The target is the TRAM domain of tRNA-2-methylthio-N(6)-dimethylallyladenosine synthase from Chromohalobacter salexigens.

Target sequence: RRMVGNTERILVTGFSPKDPGQLSGRTENNRVVNFRAPNPTELIGYFVDVEITEALPNSLRGDLAS

Starting antibody Fv, with heavy (HC) and light (LC) chains each numbered sequentially: VH: QVQLQQSGPELVRPGVSVKISCKGSGHTDTDQILHWVRQSHVKSLEWIGVIGPDSDSTNYNQRFKGKATMTVDKSSSTAYLELARLTSEDSAIYYCSRPDGEYLVLFFYWGQGTTLTVSS VL: DIMLTQSPLSLPVSLGDQASISCRSSQGLLHSIVKNNLEWYLQKPGQSPKLLIYKVSNRASGVPDRFSGSGSGTDFILKISRVEAEDLGVYYCFQEYGQHPTFGGGTKLEIK

Co-folded model of the target and the binder:
Amino acid sequence: RRMVGNTERILVTGFSPKDPGQLSGRTENNRVVNFRAPNPTELIGYFVDVEITEALPNSLRGDLAS
Amino acid sequence: QVQLQQSGPELVRPGVSVKISCKGSGHTDTDQILHWVRQSHVKSLEWIGVIGPDSDSTNYNQRFKGKATMTVDKSSSTAYLELARLTSEDSAIYYCSRPDGEYLVLFFYWGQGTTLTVSS
Amino acid sequence: DIMLTQSPLSLPVSLGDQASISCRSSQGLLHSIVKNNLEWYLQKPGQSPKLLIYKVSNRASGVPDRFSGSGSGTDFILKISRVEAEDLGVYYCFQEYGQHPTFGGGTKLEIK
Repeated sequence: RRMVGNTERILVTGFSPKDPGQLSGRTENNRVVNFRAPNPTELIGYFVDVEITEALPNSLRGDLAS
Repeated sequence: QVQLQQSGPELVRPGVSVKISCKGSGHTDTDQILHWVRQSHVKSLEWIGVIGPDSDSTNYNQRFKGKATMTVDKSSSTAYLELARLTSEDSAIYYCSRPDGEYLVLFFYWGQGTTLTVSS
Repeated sequence: DIMLTQSPLSLPVSLGDQASISCRSSQGLLHSIVKNNLEWYLQKPGQSPKLLIYKVSNRASGVPDRFSGSGSGTDFILKISRVEAEDLGVYYCFQEYGQHPTFGGGTKLEIK
């Protein structure tokens, strides 16, 4: 919640278990972030910037920043 | 403090398979991601692929699809690289590597390398 | 794949010389989503590669200021202002891109 509106650097770890259409990654403070991307397999293992749009009980949601 | 310990050297015949391990220790925010890289005399350094915390989260270099299979065992913090139908072209040093979040680089922590020799 | 061509392949020097190593990519290193990051690694004999320069020009921790990276687009250079014995080994440039990361072929820095 305190992260909503921030752009966070995340390490993309794979697909979201709950929604295979989304990627999942981790912030520096080890929070889970789910987001969508074109060609999602290509981002696994990379660092990307995500703008946090929503805080959920066990995760964050965001949009890719460009 | 991050340490990646790889299995020892392998000397094998052509046509067989081999499985190389990489066990991580120490604590890092990037320990869920492991890259595999090989180094041969002919092609120098080549990225093989990357695996996330589950064996289903993989991204393979297209050149290694069908050759390499990456898996992880979360309970032992050990990743595996299996190489199939070996030929002399697969003779190389194989490295595992993990990214670093401060430098934002893919290959910051390196294992010591596993030498694979495929001889007839 | 993006090909990285390093030159020279072998660079004989005397200690104290300036050295320059070139890395040319087959296409510009731009990606709208993945951070475009050109890196340099040094591999000393019998060791794993070790990060030297990241994001074109930033030195990793412990890397002396005699190392400098520069470049843009397709052309990148690593300079060593005064070569010391500890600098000997093989230098690799490396690019990350949303498809496949690739390395250059290497440049061996060695004593004349």

Every structure and binding effect described here is computed, not measured.

The first round changes LC tyrosine 97 to histidine, and predicted binding holds steady versus the starting design. Neither ring makes a stable contact with the target from this position in CDR-L3. HC Val50 loses its contact with target Ile44, at no evident cost, and the starting design is retained.

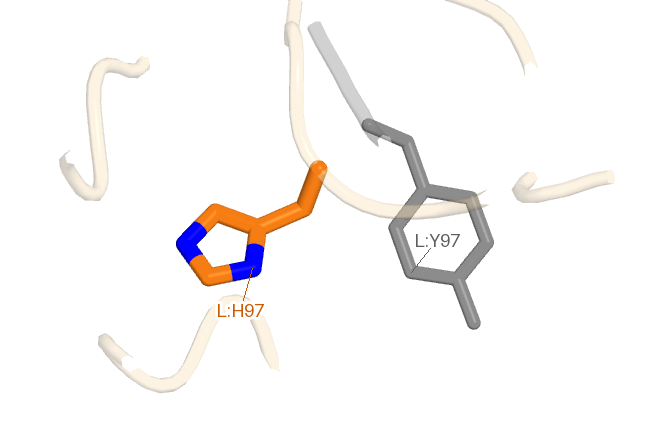
LC tyrosine 97 to histidine, with the old side chain gray, the new one orange, and no target residue (blue in other close-ups) near enough to draw. Each close-up shows one of several predicted models, with close polar atoms joined by dashes; only those that persist from model to model count as bonds in the text.

Next comes HC glutamine 32 to leucine, in CDR-H1. The computed verdict is neutral. Both side chains rest against target Thr13, which suggests that this contact does not need the glutamine amide. Gln32 stays.

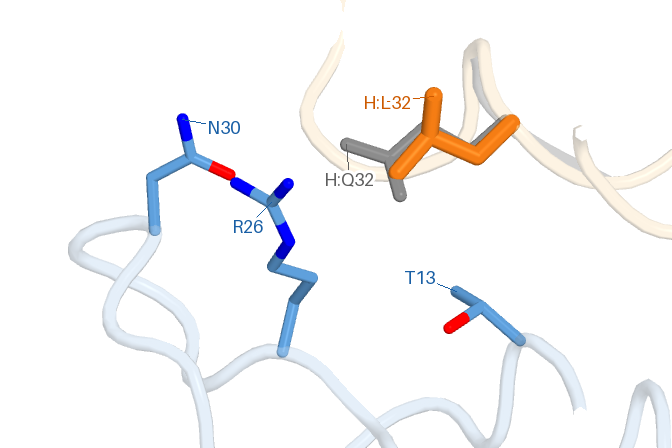
HC glutamine 32 to leucine, with target Thr13, Arg26 and Asn30.

According to the structural model, HC asparagine 59 to tyrosine greatly decreases binding. In CDR-H2, Asn59 lies against target Thr41 and hydrogen-bonds to its backbone. The variant cannot be placed reliably on the target and is discarded. A long aromatic side chain probably cannot fit where the short amide makes its bond.

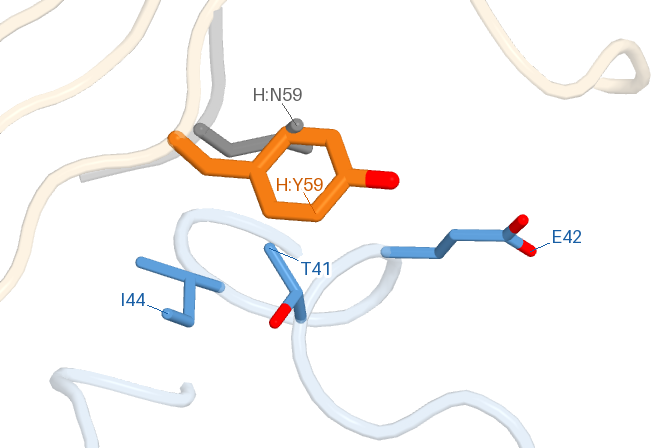
HC asparagine 59 to tyrosine, overlaid on the earlier pose with target Thr41, Glu42 and Ile44.

At the same position, the predicted outcome of HC asparagine 59 to aspartate is a loss, though a smaller one. Again the binding geometry is uncertain. Aspartate matches asparagine in size, but its carboxylate cannot donate a hydrogen bond and would sit near target Glu42. Together, the two substitutions suggest a need for a compact, neutral donor, and Asn59 remains.

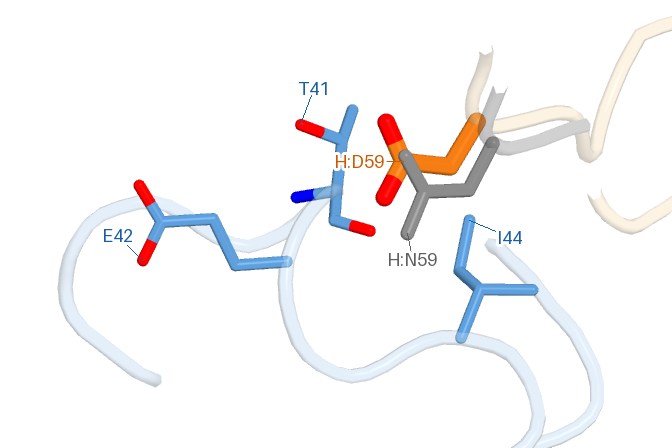
HC asparagine 59 to aspartate, with target Thr41, Glu42 and Ile44.

Calculations indicate that LC tyrosine 97 to serine is neutral toward complex formation. Like tyrosine and histidine, serine finds no lasting partner on the target, so side-chain size seems to matter little here. LC Lys35 gains a hydrogen bond to the backbone of target Ser66, but the mutation is not kept.

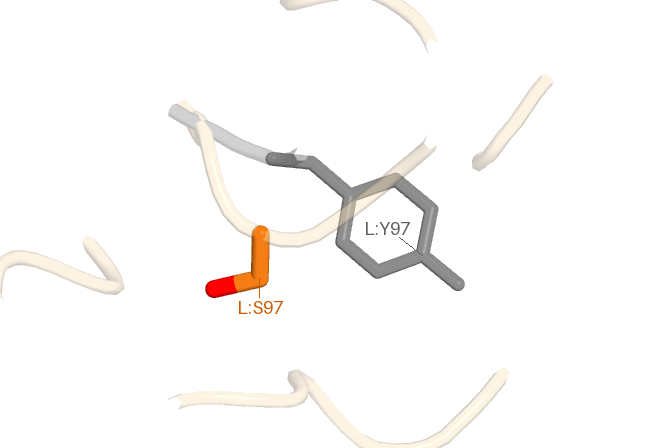
LC tyrosine 97 to serine, with no target residue close enough to show.

With HC leucine 106 to phenylalanine, in CDR-H3, predicted binding improves. Leucine packs against target Tyr46, while phenylalanine covers both Tyr46 and Gly45. Glycine leaves its backbone exposed, a surface that plausibly suits a flat ring. CDR-H2 gains contacts too: HC Ser57 meets target Gly14 and hydrogen-bonds to the Phe15 backbone, and HC Asn59 bonds to the target Ile44 backbone. This becomes the best design so far.

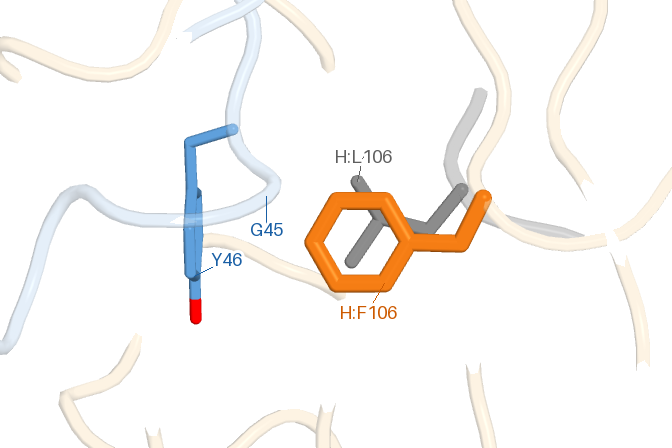
HC leucine 106 to phenylalanine, with target Gly45 and Tyr46.

The following round tests HC valine 50 to glutamine, and the computed verdict is a large loss. Valine in CDR-H2 sits against target Ile44 and Gly45, whereas the glutamine variant has no dependable pose. A longer, polar side chain probably crowds this spot and buries an amide without a partner. Val50 is retained.

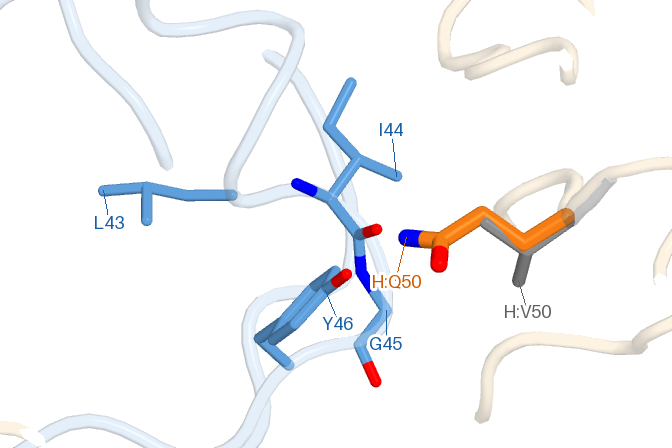
HC valine 50 to glutamine, overlaid on the earlier pose with target Leu43, Ile44, Gly45 and Tyr46.

In the model, HC threonine 30 to alanine leaves binding essentially unaffected. Threonine reaches from CDR-H1 to target Leu11, and the shorter alanine gives up that contact. It appears to contribute little, and the best design so far stands.

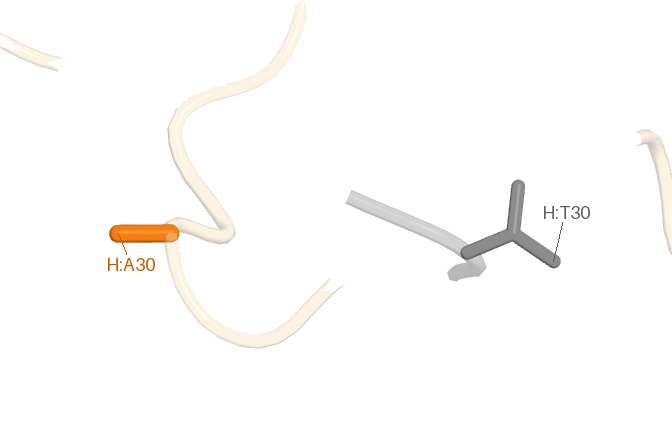
HC threonine 30 to alanine, with the earlier binder overlaid on the new pose and no target residue in range.

For LC glutamate 96 to tyrosine, in CDR-L3, the predicted outcome is no real change. Glutamate only grazes target Tyr46, and the new ring packs against it. The contacts do not explain why this brings no benefit. Glu96 stays.

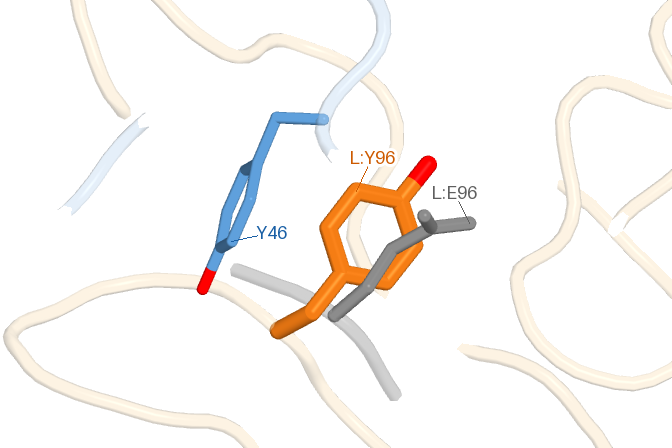
LC glutamate 96 to tyrosine, with target Tyr46.

Calculations indicate that HC isoleucine 33 to aspartate strongly disfavors complex formation. Isoleucine in CDR-H1 lies across target Leu11 and Thr13, and with aspartate no convincing complex emerges. The likely cause is the loss of hydrophobic packing, together with the cost of stripping water from a charge placed against leucine. The mutation is dropped.

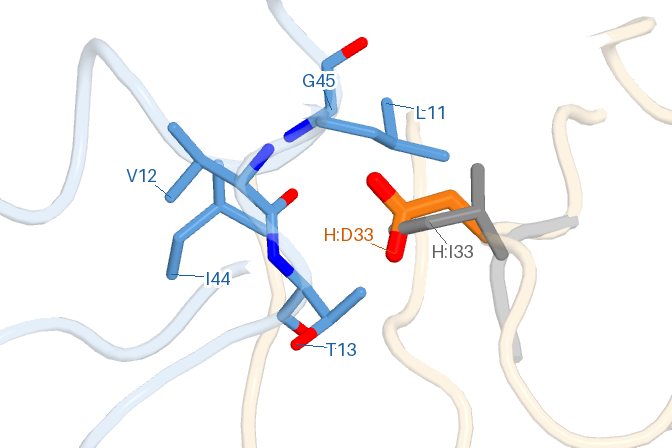
HC isoleucine 33 to aspartate, overlaid on the earlier pose with target Leu11, Val12, Thr13, Ile44 and Gly45.

With HC glycine 101 to phenylalanine, in CDR-H3, predicted binding improves over the best design so far. Glycine scarcely reaches target Phe47. Phenylalanine packs against that ring and against target Arg9, Ile10, Leu11, Thr27 and Glu28. It seems to fill vacant space bordered by nonpolar side chains and the hydrocarbon portions of polar ones. Although LC Lys35 loses contact with target Arg9, the mutation is carried forward alongside HC Phe106.

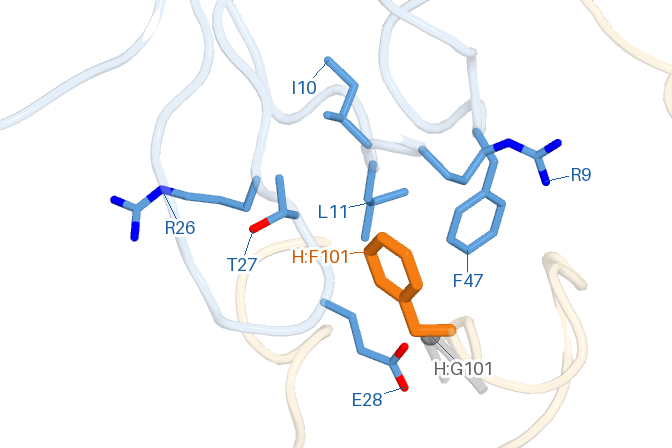
HC glycine 101 to phenylalanine, with target Arg9, Ile10, Leu11, Arg26, Thr27, Glu28 and Phe47.

LC isoleucine 33 to serine, in CDR-L1, receives a neutral computed verdict. Isoleucine packs against target Val48 and Leu64, and serine holds neither. Meanwhile HC Ile33 gains target Gly45, and HC Val50 and Asn59 stop packing against target Ile44. The light-chain hydrophobic contact appears dispensable, but serine offers no advantage and is not adopted.

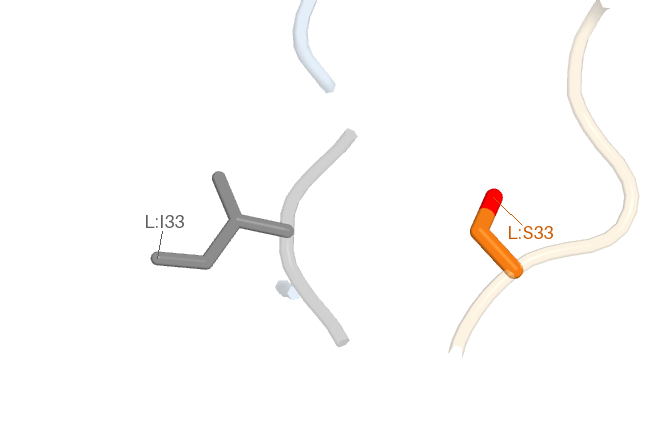
LC isoleucine 33 to serine, with the earlier binder overlaid on the new pose and no target residue in range.

According to the model, HC serine 55 to threonine has little effect on binding. Neither residue steadily touches the target from this part of CDR-H2, so the added methyl group presumably has nothing to pack against. Ser55 remains.

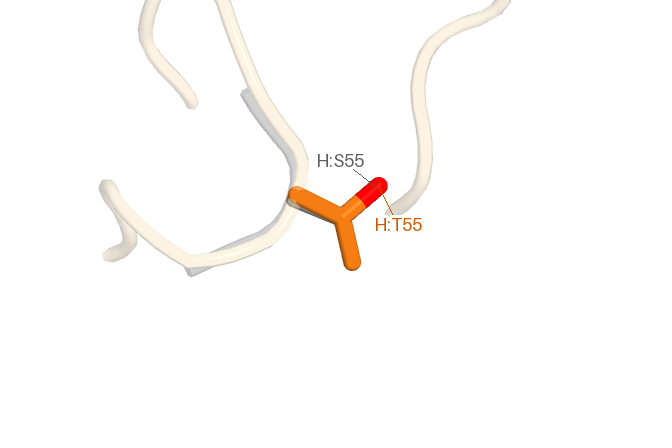
HC serine 55 to threonine, with no target residue near enough to draw.

Back in CDR-H1, HC threonine 30 to valine leaves predicted engagement about the same. Valine has a similar shape and preserves the contact with target Leu11, while LC Lys35 gains a salt bridge to target Asp49. With alanine also tolerated, position 30 looks permissive, and threonine is kept.

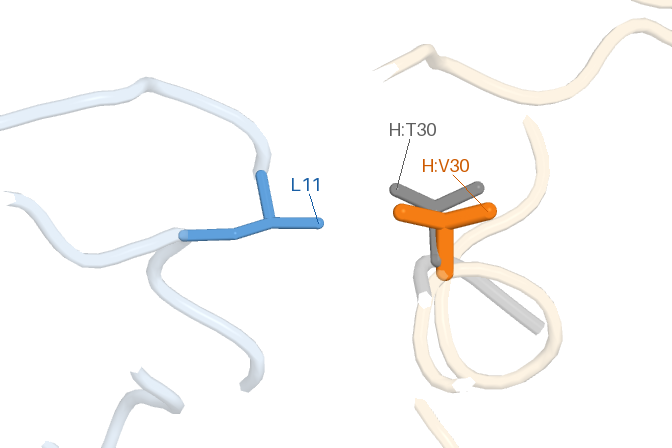
HC threonine 30 to valine, with target Leu11.

Calculations find LC glutamine 99 to asparagine neutral toward complex formation. Both residues touch target Glu42 from CDR-L3, but the hydrogen bond from the Gln99 backbone to target Tyr46 disappears. That bond is apparently not essential. The best design so far is unchanged.

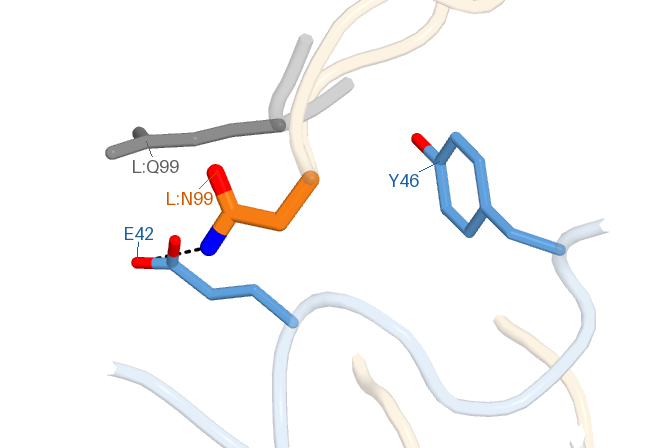
LC glutamine 99 to asparagine, with target Glu42 and Tyr46.

With LC proline 101 to glycine, predicted binding holds steady. Either residue only brushes target Tyr46, and LC Lys35 picks up contact with target Asp49. The rigidity of proline seems unimportant to the interaction at this point in CDR-L3, but nothing is gained by removing it, and Pro101 stays.

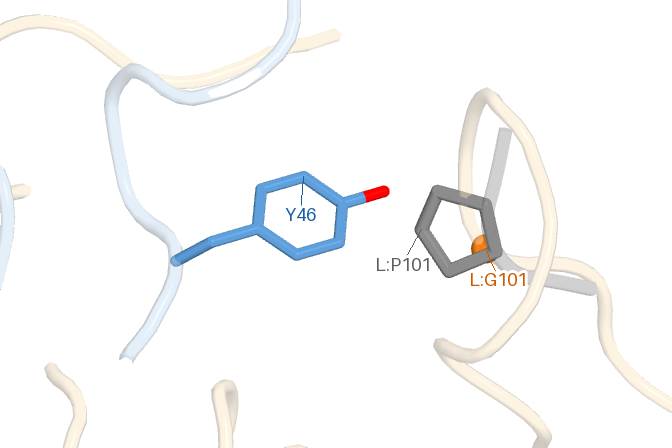
LC proline 101 to glycine, with target Tyr46.

Another round takes HC glycine 52 to leucine, in CDR-H2. The computed verdict is a large loss. Glycine makes only glancing contact with target Thr13, whereas leucine packs against Thr13 and Ile44. However, HC Ile33 and Pro53 both lose target Thr13, and HC Val50 loses target Ile44. The added bulk probably acts as a wedge, displacing more packing than it supplies. Gly52 is retained.

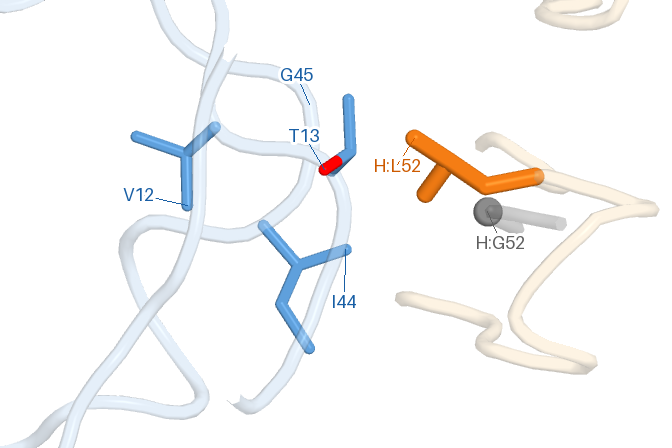
HC glycine 52 to leucine, with target Val12, Thr13, Ile44 and Gly45.

In the structural model, LC serine 32 to leucine leaves binding much as it is. Both side chains merely skim target Ala65 and Ser66 from CDR-L1, so the larger one seems to find little surface to cover. HC Ile33 gains contact with target Gly45, and the mutation is not kept.

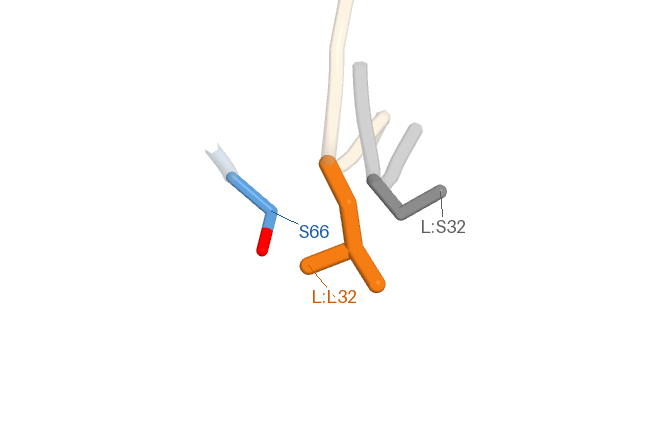
LC serine 32 to leucine, with target Ser66.

The best design overall carries two mutations, HC leucine 106 to phenylalanine and HC glycine 101 to phenylalanine. Its predicted binding is far better than that of the starting design, although the modelled interface is only moderately certain.

Final sequence: VH: QVQLQQSGPELVRPGVSVKISCKGSGHTDTDQILHWVRQSHVKSLEWIGVIGPDSDSTNYNQRFKGKATMTVDKSSSTAYLELARLTSEDSAIYYCSRPDFEYLVFFFYWGQGTTLTVSS VL: DIMLTQSPLSLPVSLGDQASISCRSSQGLLHSIVKNNLEWYLQKPGQSPKLLIYKVSNRASGVPDRFSGSGSGTDFILKISRVEAEDLGVYYCFQEYGQHPTFGGGTKLEIK

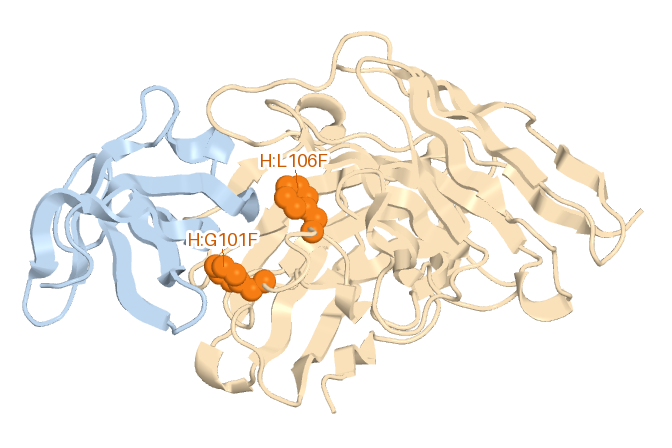
The final complex, with the target pale blue, the binder pale orange, and the side chains that differ from the start as orange spheres.

The predictions favor a binder that covers target Leu11, Thr13 and the stretch from Ile44 to Phe47 with closely fitted nonpolar side chains, chiefly from the heavy chain. In CDR-H3, they favor aromatic rings at HC 101, among target Arg9, Leu11 and Phe47, and at HC 106, over target Gly45 and Tyr46. They also favor hydrophobic residues at HC 33 and 50, glycine at HC 52, and asparagine at HC 59, which in the final model hydrogen-bonds to the backbone of target Thr41, Glu42 and Ile44.

The changes to avoid, by these predictions, are a negative charge at HC 33 or 59, a longer polar side chain at HC 50, and added bulk at HC 52 or 59. HC 30, 32 and 55 and all the tested light-chain positions tolerate the substitutions tried without benefiting from them. Extra bulk appears to help beside the target's hydrophobic surface where there is room for it, and to hurt where it pushes existing contacts apart.